Student: The target is the transcriptional antiterminator Rof from Campylobacterales, with this sequence: MDKKYTPVPCAFYDEFEVAAVKGQICEIVYLENDVEKIIKSKIINLQTKDKEEFVILENNQKIRLDFIQLFNGESPKNKKYC

The starting binder is this nanobody: QVQLVESGGGLVQAGGSLRLSCAASGFTISGRPTAWFRRAPGKEREFVAAIGKRLGSTSYTDSVKGRFTISRDHAKNTVSLQMNSLRPEDTAVYYCATYHVGTGSTYWGQGTRVTVSA

The predicted pose of the binder on its target:
């Protein structure tokens, strides 16, 4: 809503790509309109649009990476930047 | 035109080592996430190891952690899998795969056979 996209740590980004190649069902905890939500899905694609980065889920839902609080139980806070 | 070619397979005794290589042609392999999968006789293909695009972060299935190392070489346009402390249960055809972001498609090599004798 009011949040400008903040690039995520490179290690965190890599986890999404690796999960996509594995065909893994992932657990994603994310914020939507400041409400925490949880979804389990494979990641079918990653997309960059207007310098913002998204995962695309099996139902074609897009989640901007910086709204993701936990990915498979791991926080971005301890992940390495480029 | 896009091609992945695995090499380095063979027959090795338990406890031995092999280094598999995956060479890409028609594209730059380090610009994509890359993984190794394996298929033992009569079993489904299973994930072994992966390396991500940006930082080169690695992921391994539990049974190979500490024994296998995935790495990439930008100059040679290859991804490698160093396999140490091999066990008979590692016997499989090993496949290199890359994921194309945008289309969501996975491209596979033809595989290289690894046989580990007791």
């Amino acid at each position: 809503m009011d949040k400008k996209y903040t690039p995520v740590p490179c290690a965190f980004y890599d986890e999404f790509e690796v999960a996509a190649v594995k065909g893994q069902i992932c657990e994603i905890v994310y914020l939507e309109n400041d409400v925490e939500k949880i979804i389990k899905s494979k990641i079918i694609n990653l997309q960059t649009k207007d310098k913002e980065e998204f995962v695309i889920l099996e139902n074609n839902q897009k989640i901007r990476l910086d709204f993701i609080q936990l990915f498979n139980g791991e926080s971005p806070k301890n992940k390495k930047y480029c | 035109q896009v091609q992945l070619v695995e090499s380095g397979g063979g027959l090795v005794q338990a406890g031995g080592s092999l280094r598999l290589s995956c060479a890409a042609s028609g594209f730059t392999i380090s610009g994509r996430p890359t993984a190794w999968f394996r298929r033992a006789p009569g079993k489904e293909r299973e994930f072994v190891a992966a390396i991500g695009k940006r930082l080169g972060s690695t992921s391994y299935t539990d049974s190979v952690k500490g024994r296998f190392t995935i790495s990439r070489d930008h100059a040679k346009n290859t991804v490698s899998l160093q396999m140490n402390s091999l066990r008979p249960e590692d016997t499989a055809v090993y496949y290199c795969a890359t994921y194309h972001v945008g289309t969501g498609s996975t491209y596979w090599g033809q595989g290289t056979r690894v046989t580990v004798s007791a």

Tutor: All structures and binding outcomes here are computed predictions, not laboratory measurements.

Student: Numbering sequentially along each chain, the first candidate changes the binder's CDR2 with Ile51Trp. What happens?

Tutor: It scores about level with the start, which remains the working design. Ile51 only grazes target Val18, and tryptophan makes no lasting contact. Packing on target Val21 shifts from binder Ala35 to Pro33 and Phe37, with no evident net benefit.

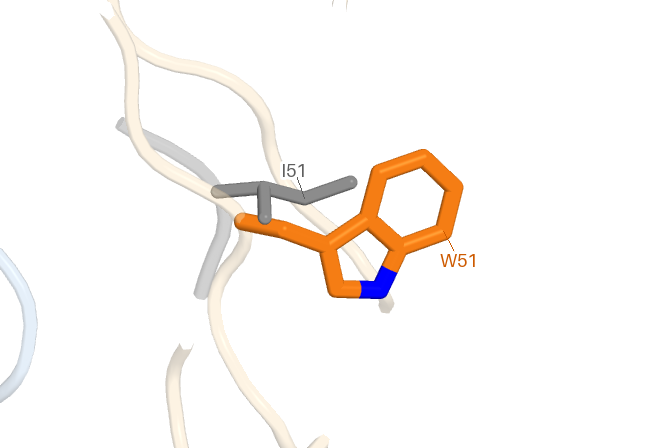
Ile51Trp is shown with the old side chain gray and the new one orange, while target residues, otherwise blue, are too distant to appear. Here and below, any dashes link polar atoms that lie close in one sampled model; the description keeps to bonds found in a majority of the models.

Student: What about Gly52Leu, next door?

Tutor: The modelled interaction gets weaker. Binder Gly52 lightly brushes target Asp14 and Val18, and with leucine the binder has no reliable placement. There may be too little room for a branched side chain, but there are no dependable new contacts to confirm that.

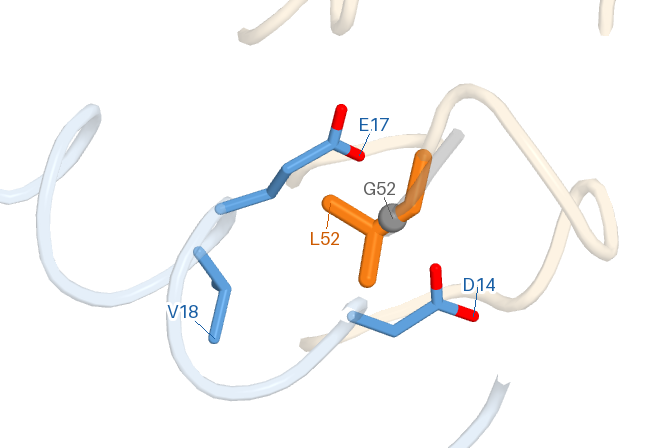
Gly52Leu is shown with target Asp14, Glu17 and Val18.

Student: How does Arg54Gln, also in CDR2, fare?

Tutor: It scores below the working design. Binder Arg54 rests against target Cys10 and Tyr13, hydrogen-bonds through its backbone to Asp14 and forms a salt bridge with Glu53. The glutamine variant's binding arrangement is uncertain. A neutral amide cannot supply that charge pairing, which is a plausible cause.

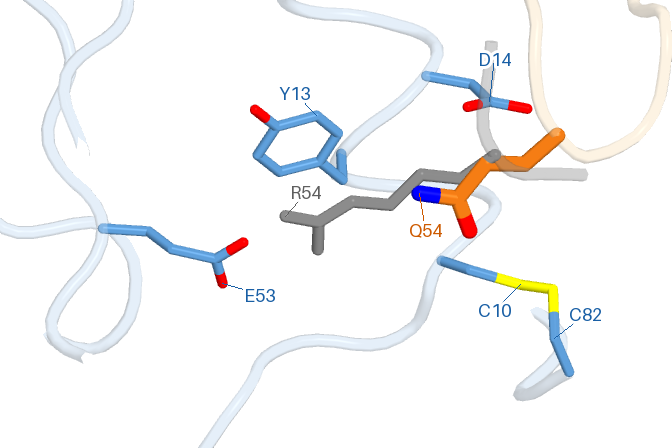
Arg54Gln is shown with target Cys10, Tyr13, Asp14 and Glu53.

Student: And Ala50Phe, at the start of that loop?

Tutor: The predicted effect is negative. The methyl group of binder Ala50 sits against target Val18, whereas phenylalanine yields no trustworthy complex. Although both are hydrophobic, the ring is probably too bulky to fit beside the target helix.

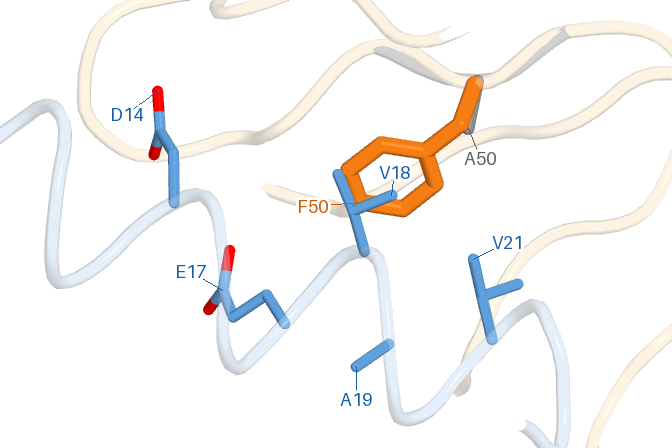
Ala50Phe is overlaid on the working design's pose, near target Asp14, Glu17, Val18 and Val21.

Student: What does Gly52Tyr do?

Tutor: It is far inferior by the score. Where glycine lies close to target Asp14 and Val18, tyrosine leaves the binder without a convincing position. As with leucine, crowding is the likely explanation. The starting sequence is still the working design.

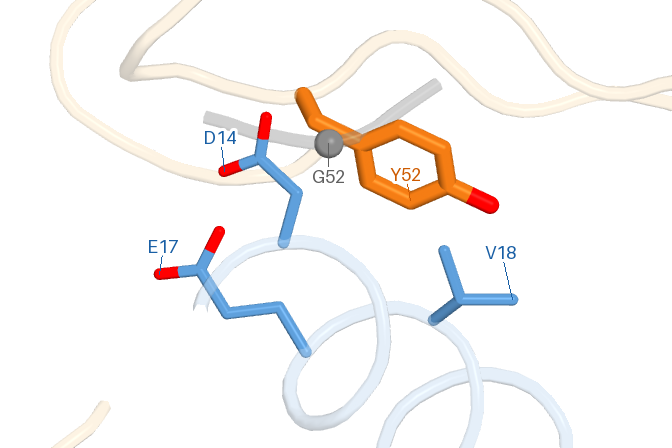
Gly52Tyr appears beside target Asp14, Glu17 and Val18.

Student: And Gly52Ala?

Tutor: The modelled interaction gets stronger, and this becomes the working design. Alanine turns glycine's glancing contact into packing against target Asp14. That comes despite binder Ala50 losing its packing on target Val18, and binder Gly56 its backbone hydrogen bond to Asp14. A methyl group seems to fill a space too small for leucine or tyrosine, and it may also stiffen the loop.

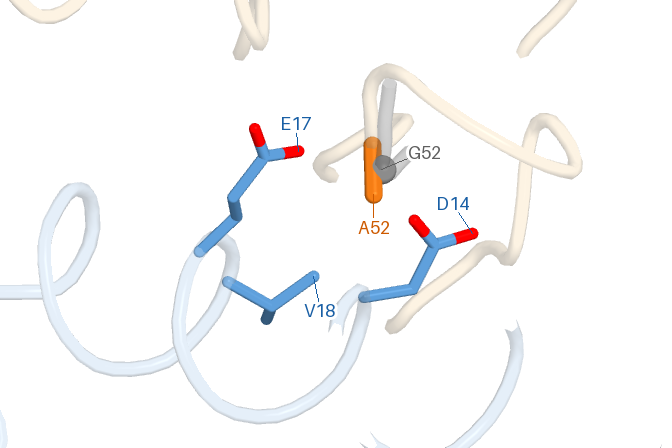
Gly52Ala is shown with target Asp14, Glu17 and Val18.

Student: With Ala52 in place, what comes of Leu55Arg in CDR2?

Tutor: It scores below the working design. Binder Leu55 nestles among target Cys10, Ala11, Lys80 and Cys82, with its backbone bonded to Asp14. Arginine keeps most of this and adds a hydrogen bond to the backbone of target Tyr81, while binder Ala50 regains target Val18. However, the Cys82 contact goes. Leucine's nonpolar fit appears to be worth more than the added bond.

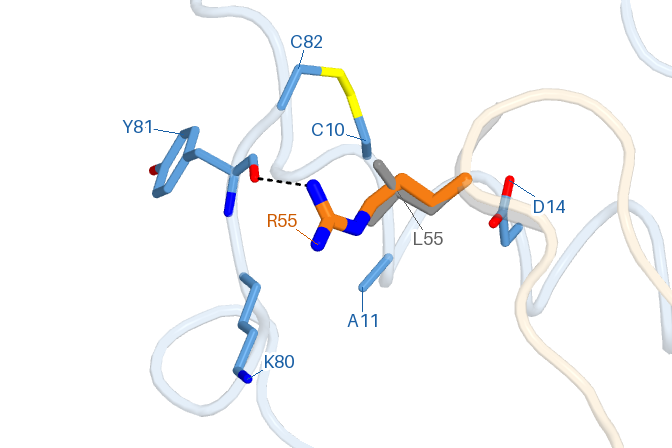
Leu55Arg is shown with target Cys10, Ala11, Lys80, Tyr81 and Cys82.

Student: How does Ala50Tyr compare?

Tutor: The predicted effect is strongly negative. Binder Ala50 now only skims target Val18 and Val21, and with tyrosine no reliable complex emerges. Both aromatic replacements suggest that light contact here does not mean there is room for a ring.

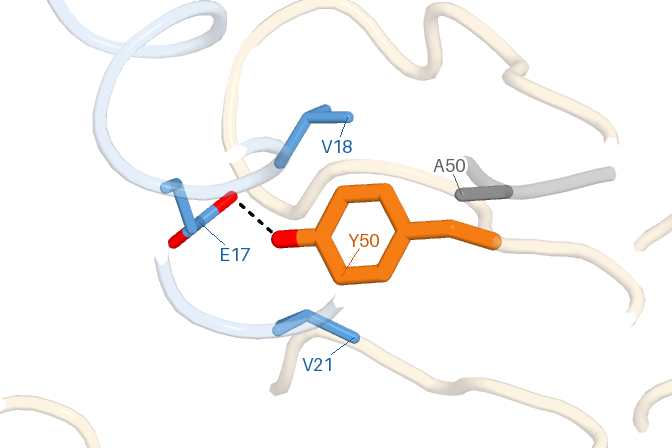
Ala50Tyr appears with target Glu17, Val18 and Val21.

Student: What happens with Arg54Trp?

Tutor: The modelled interaction weakens. Tryptophan keeps the contacts with target Cys10 and Tyr13 and adds packing on Asp14 and Cys82, but gives up the Glu53 salt bridge. Binder Ser57 also loses its hydrogen bonds to target Asp14, and binder Lys53 its backbone bond to target Glu17. The extra surface apparently cannot repay those polar losses.

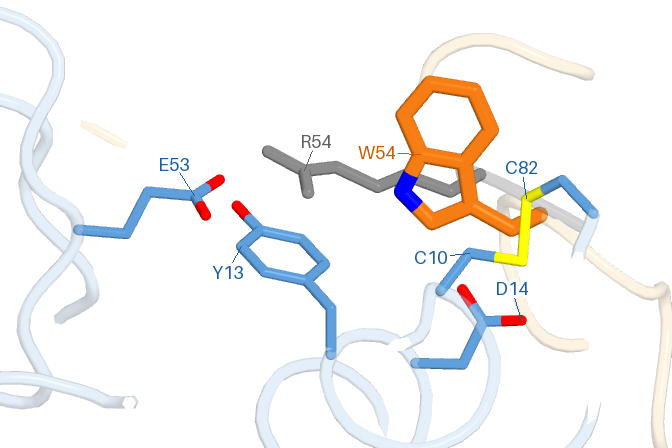
Arg54Trp is shown with target Cys10, Tyr13, Asp14, Glu53 and Cys82.

Student: Over in CDR3, what about Tyr99Phe?

Tutor: It is superior by the score, so Phe99 joins Ala52 in the working design. Tyrosine lies against target Ala20 and Val21 and hydrogen-bonds to the backbone of Ile44 and Asn45. Phenylalanine lacks the hydroxyl and simply packs against all of these. Burying a hydroxyl means stripping away its water, and those bonds may not have covered the cost.

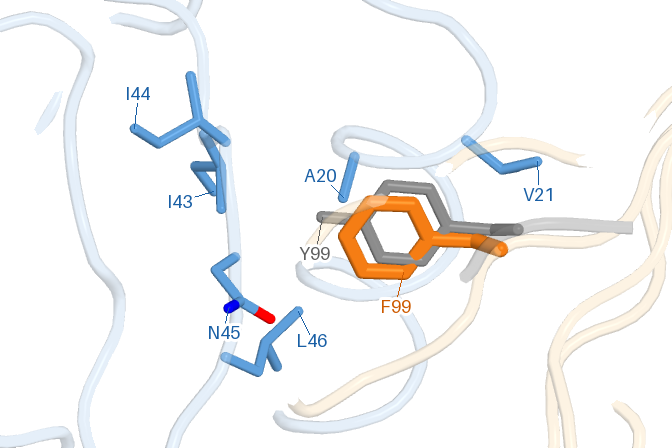
Tyr99Phe is shown with target Ala20, Val21, Ile44 and Asn45.

Student: What does Pro33His do in CDR1?

Tutor: It scores far below the working design. Binder Pro33 leans on target Glu17, and the histidine variant cannot be placed with confidence. Proline is compact and restrains the backbone, so either its fit or its hold on the loop's shape could matter. The contacts do not settle which.

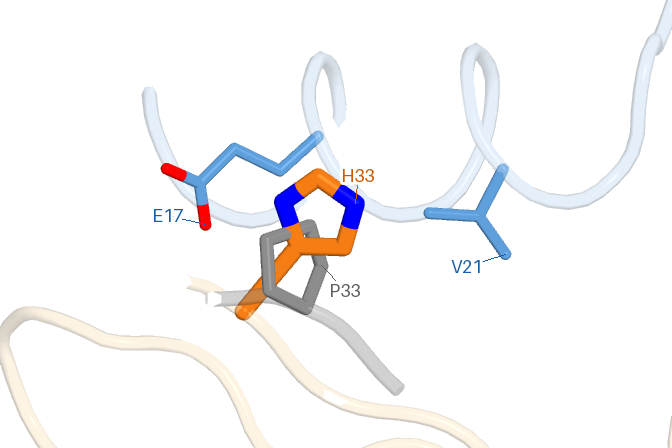
Pro33His appears beside target Glu17 and Val21.

Student: And Lys53Ser, in CDR2?

Tutor: The predicted effect is positive, and the working design takes on Ser53. Lysine packs against target Glu17 and forms a salt bridge with it. Serine replaces these with a side-chain hydrogen bond and keeps the backbone bond, while binder Ala35 loses its packing on target Val21. A short hydroxyl side chain may hold the carboxylate at less cost than a long, flexible lysine that must be immobilized.

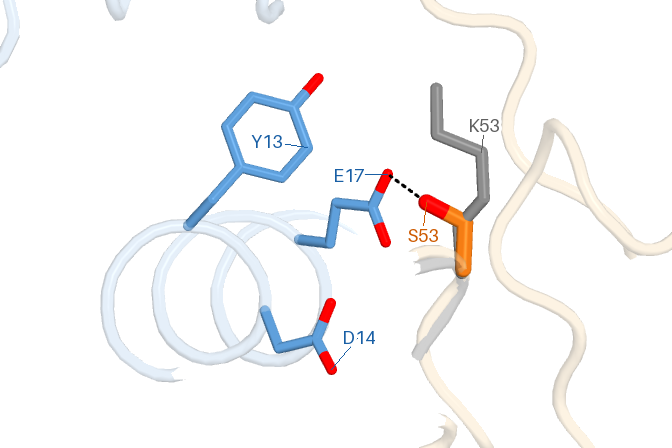
Lys53Ser is shown with target Tyr13, Asp14 and Glu17.

Student: How does Leu55Arg fare now that Ser53 and Phe99 are present?

Tutor: It is inferior by the score, so leucine stays. Arginine again trades packing on target Cys82 for a hydrogen bond to the backbone of Tyr81. The same result in both backgrounds suggests a local preference for leucine's shape and hydrophobicity.

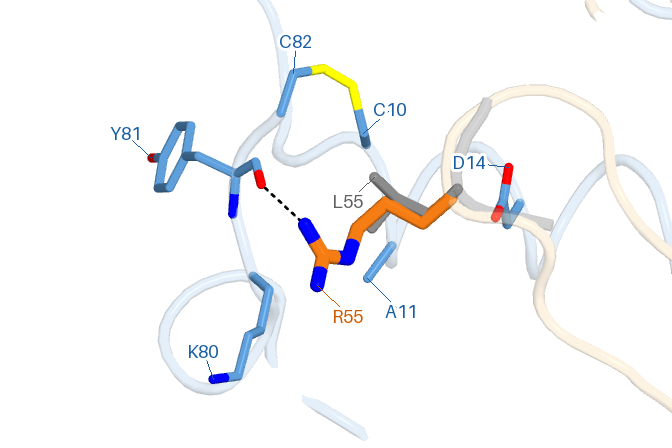
Leu55Arg appears among target Cys10, Ala11, Lys80, Tyr81 and Cys82.

Student: What about Thr34Asn in CDR1?

Tutor: The modelled interaction is essentially unchanged, and the working design keeps threonine. Neither residue makes a persistent contact with the target, which probably explains why exchanging these small polar side chains matters so little.

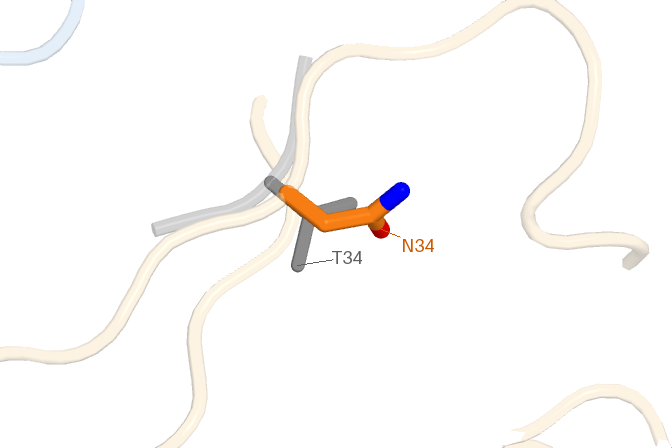
Thr34Asn is shown with no target residue near enough to draw.

Student: What is the result of Arg54Val?

Tutor: This candidate scores below the working design. Valine still touches target Cys10 and Tyr13 and keeps the backbone bond to Asp14, but cannot pair with Glu53. Binder Leu55 also loses target Cys82, although binder Ala35 recovers target Val21. Nonpolar contact alone seems insufficient at position 54.

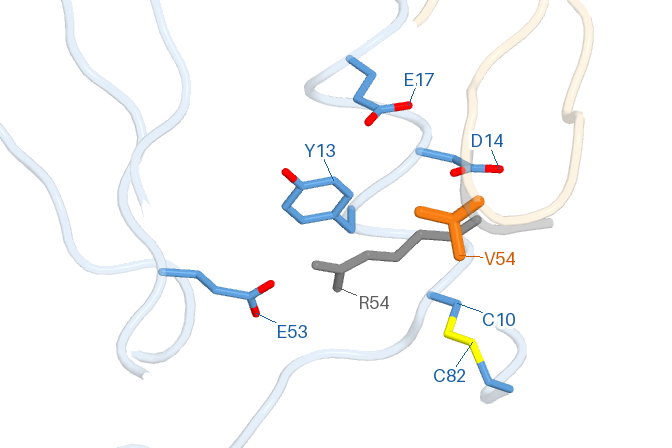
Arg54Val is shown with target Cys10, Tyr13, Asp14 and Glu53.

Student: And Arg54Phe?

Tutor: The modelled interaction gets much weaker, so arginine stays. Phenylalanine retains the same contacts as valine, and again the salt bridge and Leu55's contact with target Cys82 disappear. New packing of binder Ala35 on target Val21 and binder Phe37 on target Lys22 does not compensate. Glutamine, tryptophan, valine and phenylalanine all lack the positive charge, making it the likeliest common factor, though the contacts do not explain why phenylalanine costs so much.

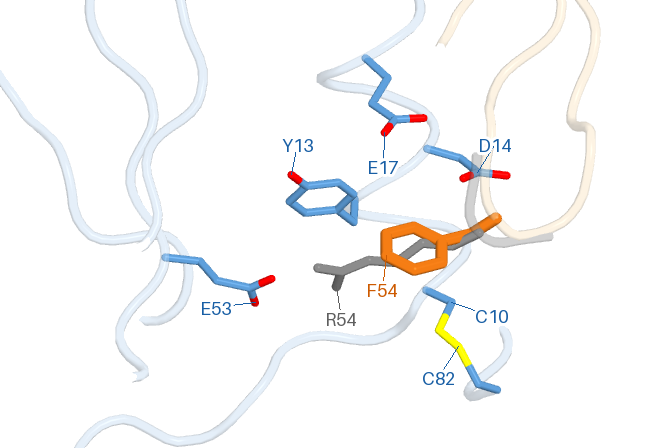
Arg54Phe appears with target Cys10, Tyr13, Asp14, Glu53 and Cys82.

Student: Which design is best overall?

Tutor: The one carrying Gly52Ala + Lys53Ser + Tyr99Phe, which scores far above the start and has a confidently predicted interface. Its sequence is: QVQLVESGGGLVQAGGSLRLSCAASGFTISGRPTAWFRRAPGKEREFVAAIASRLGSTSYTDSVKGRFTISRDHAKNTVSLQMNSLRPEDTAVYYCATFHVGTGSTYWGQGTRVTVSA

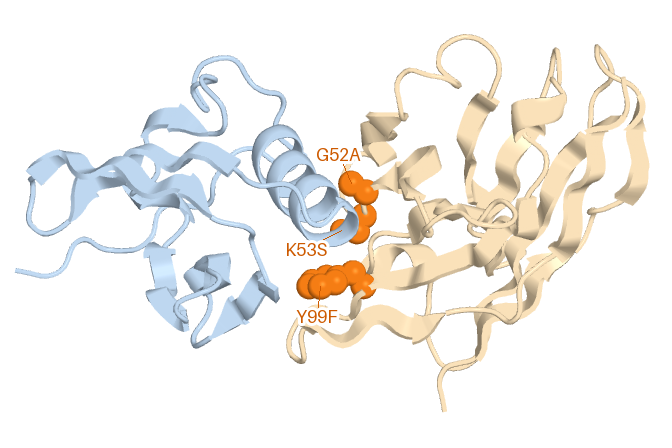
The whole complex is shown with the target pale blue, the binder pale orange and the side chains of Gly52Ala + Lys53Ser + Tyr99Phe as orange spheres.

Student: So what does this target want from a binder?

Tutor: The predictions favor a CDR2 that fits closely against the helix bearing target Asp14 and Glu17. Asp14 takes hydrogen bonds from the backbone of binder residues 54 to 57 and from the Ser57 side chain. Around that network, the preferred binder residues are a small alanine at 52, a short hydrogen-bonding serine at 53, a positively charged arginine at 54 to reach target Glu53, and a hydrophobic leucine at 55 against target Cys10, Ala11, Lys80 and Cys82.

In CDR3, they favor a nonpolar aromatic ring at 99, over target Ala20 and Val21. In the modelled complex, binder Val101 and Gly102 also engage the target strand at Asn45 and Leu46, and binder Phe47 and Ser59 meet target Lys22, though no candidate tests those positions.

The predictions argue against rings at binder position 50, bulky side chains at 52, uncharged replacements at 54, arginine at 55 and histidine in place of the compact Pro33. On this surface, they tend to reward a close fit over added bulk, and a salt bridge or hydrogen bond only where the position suits it.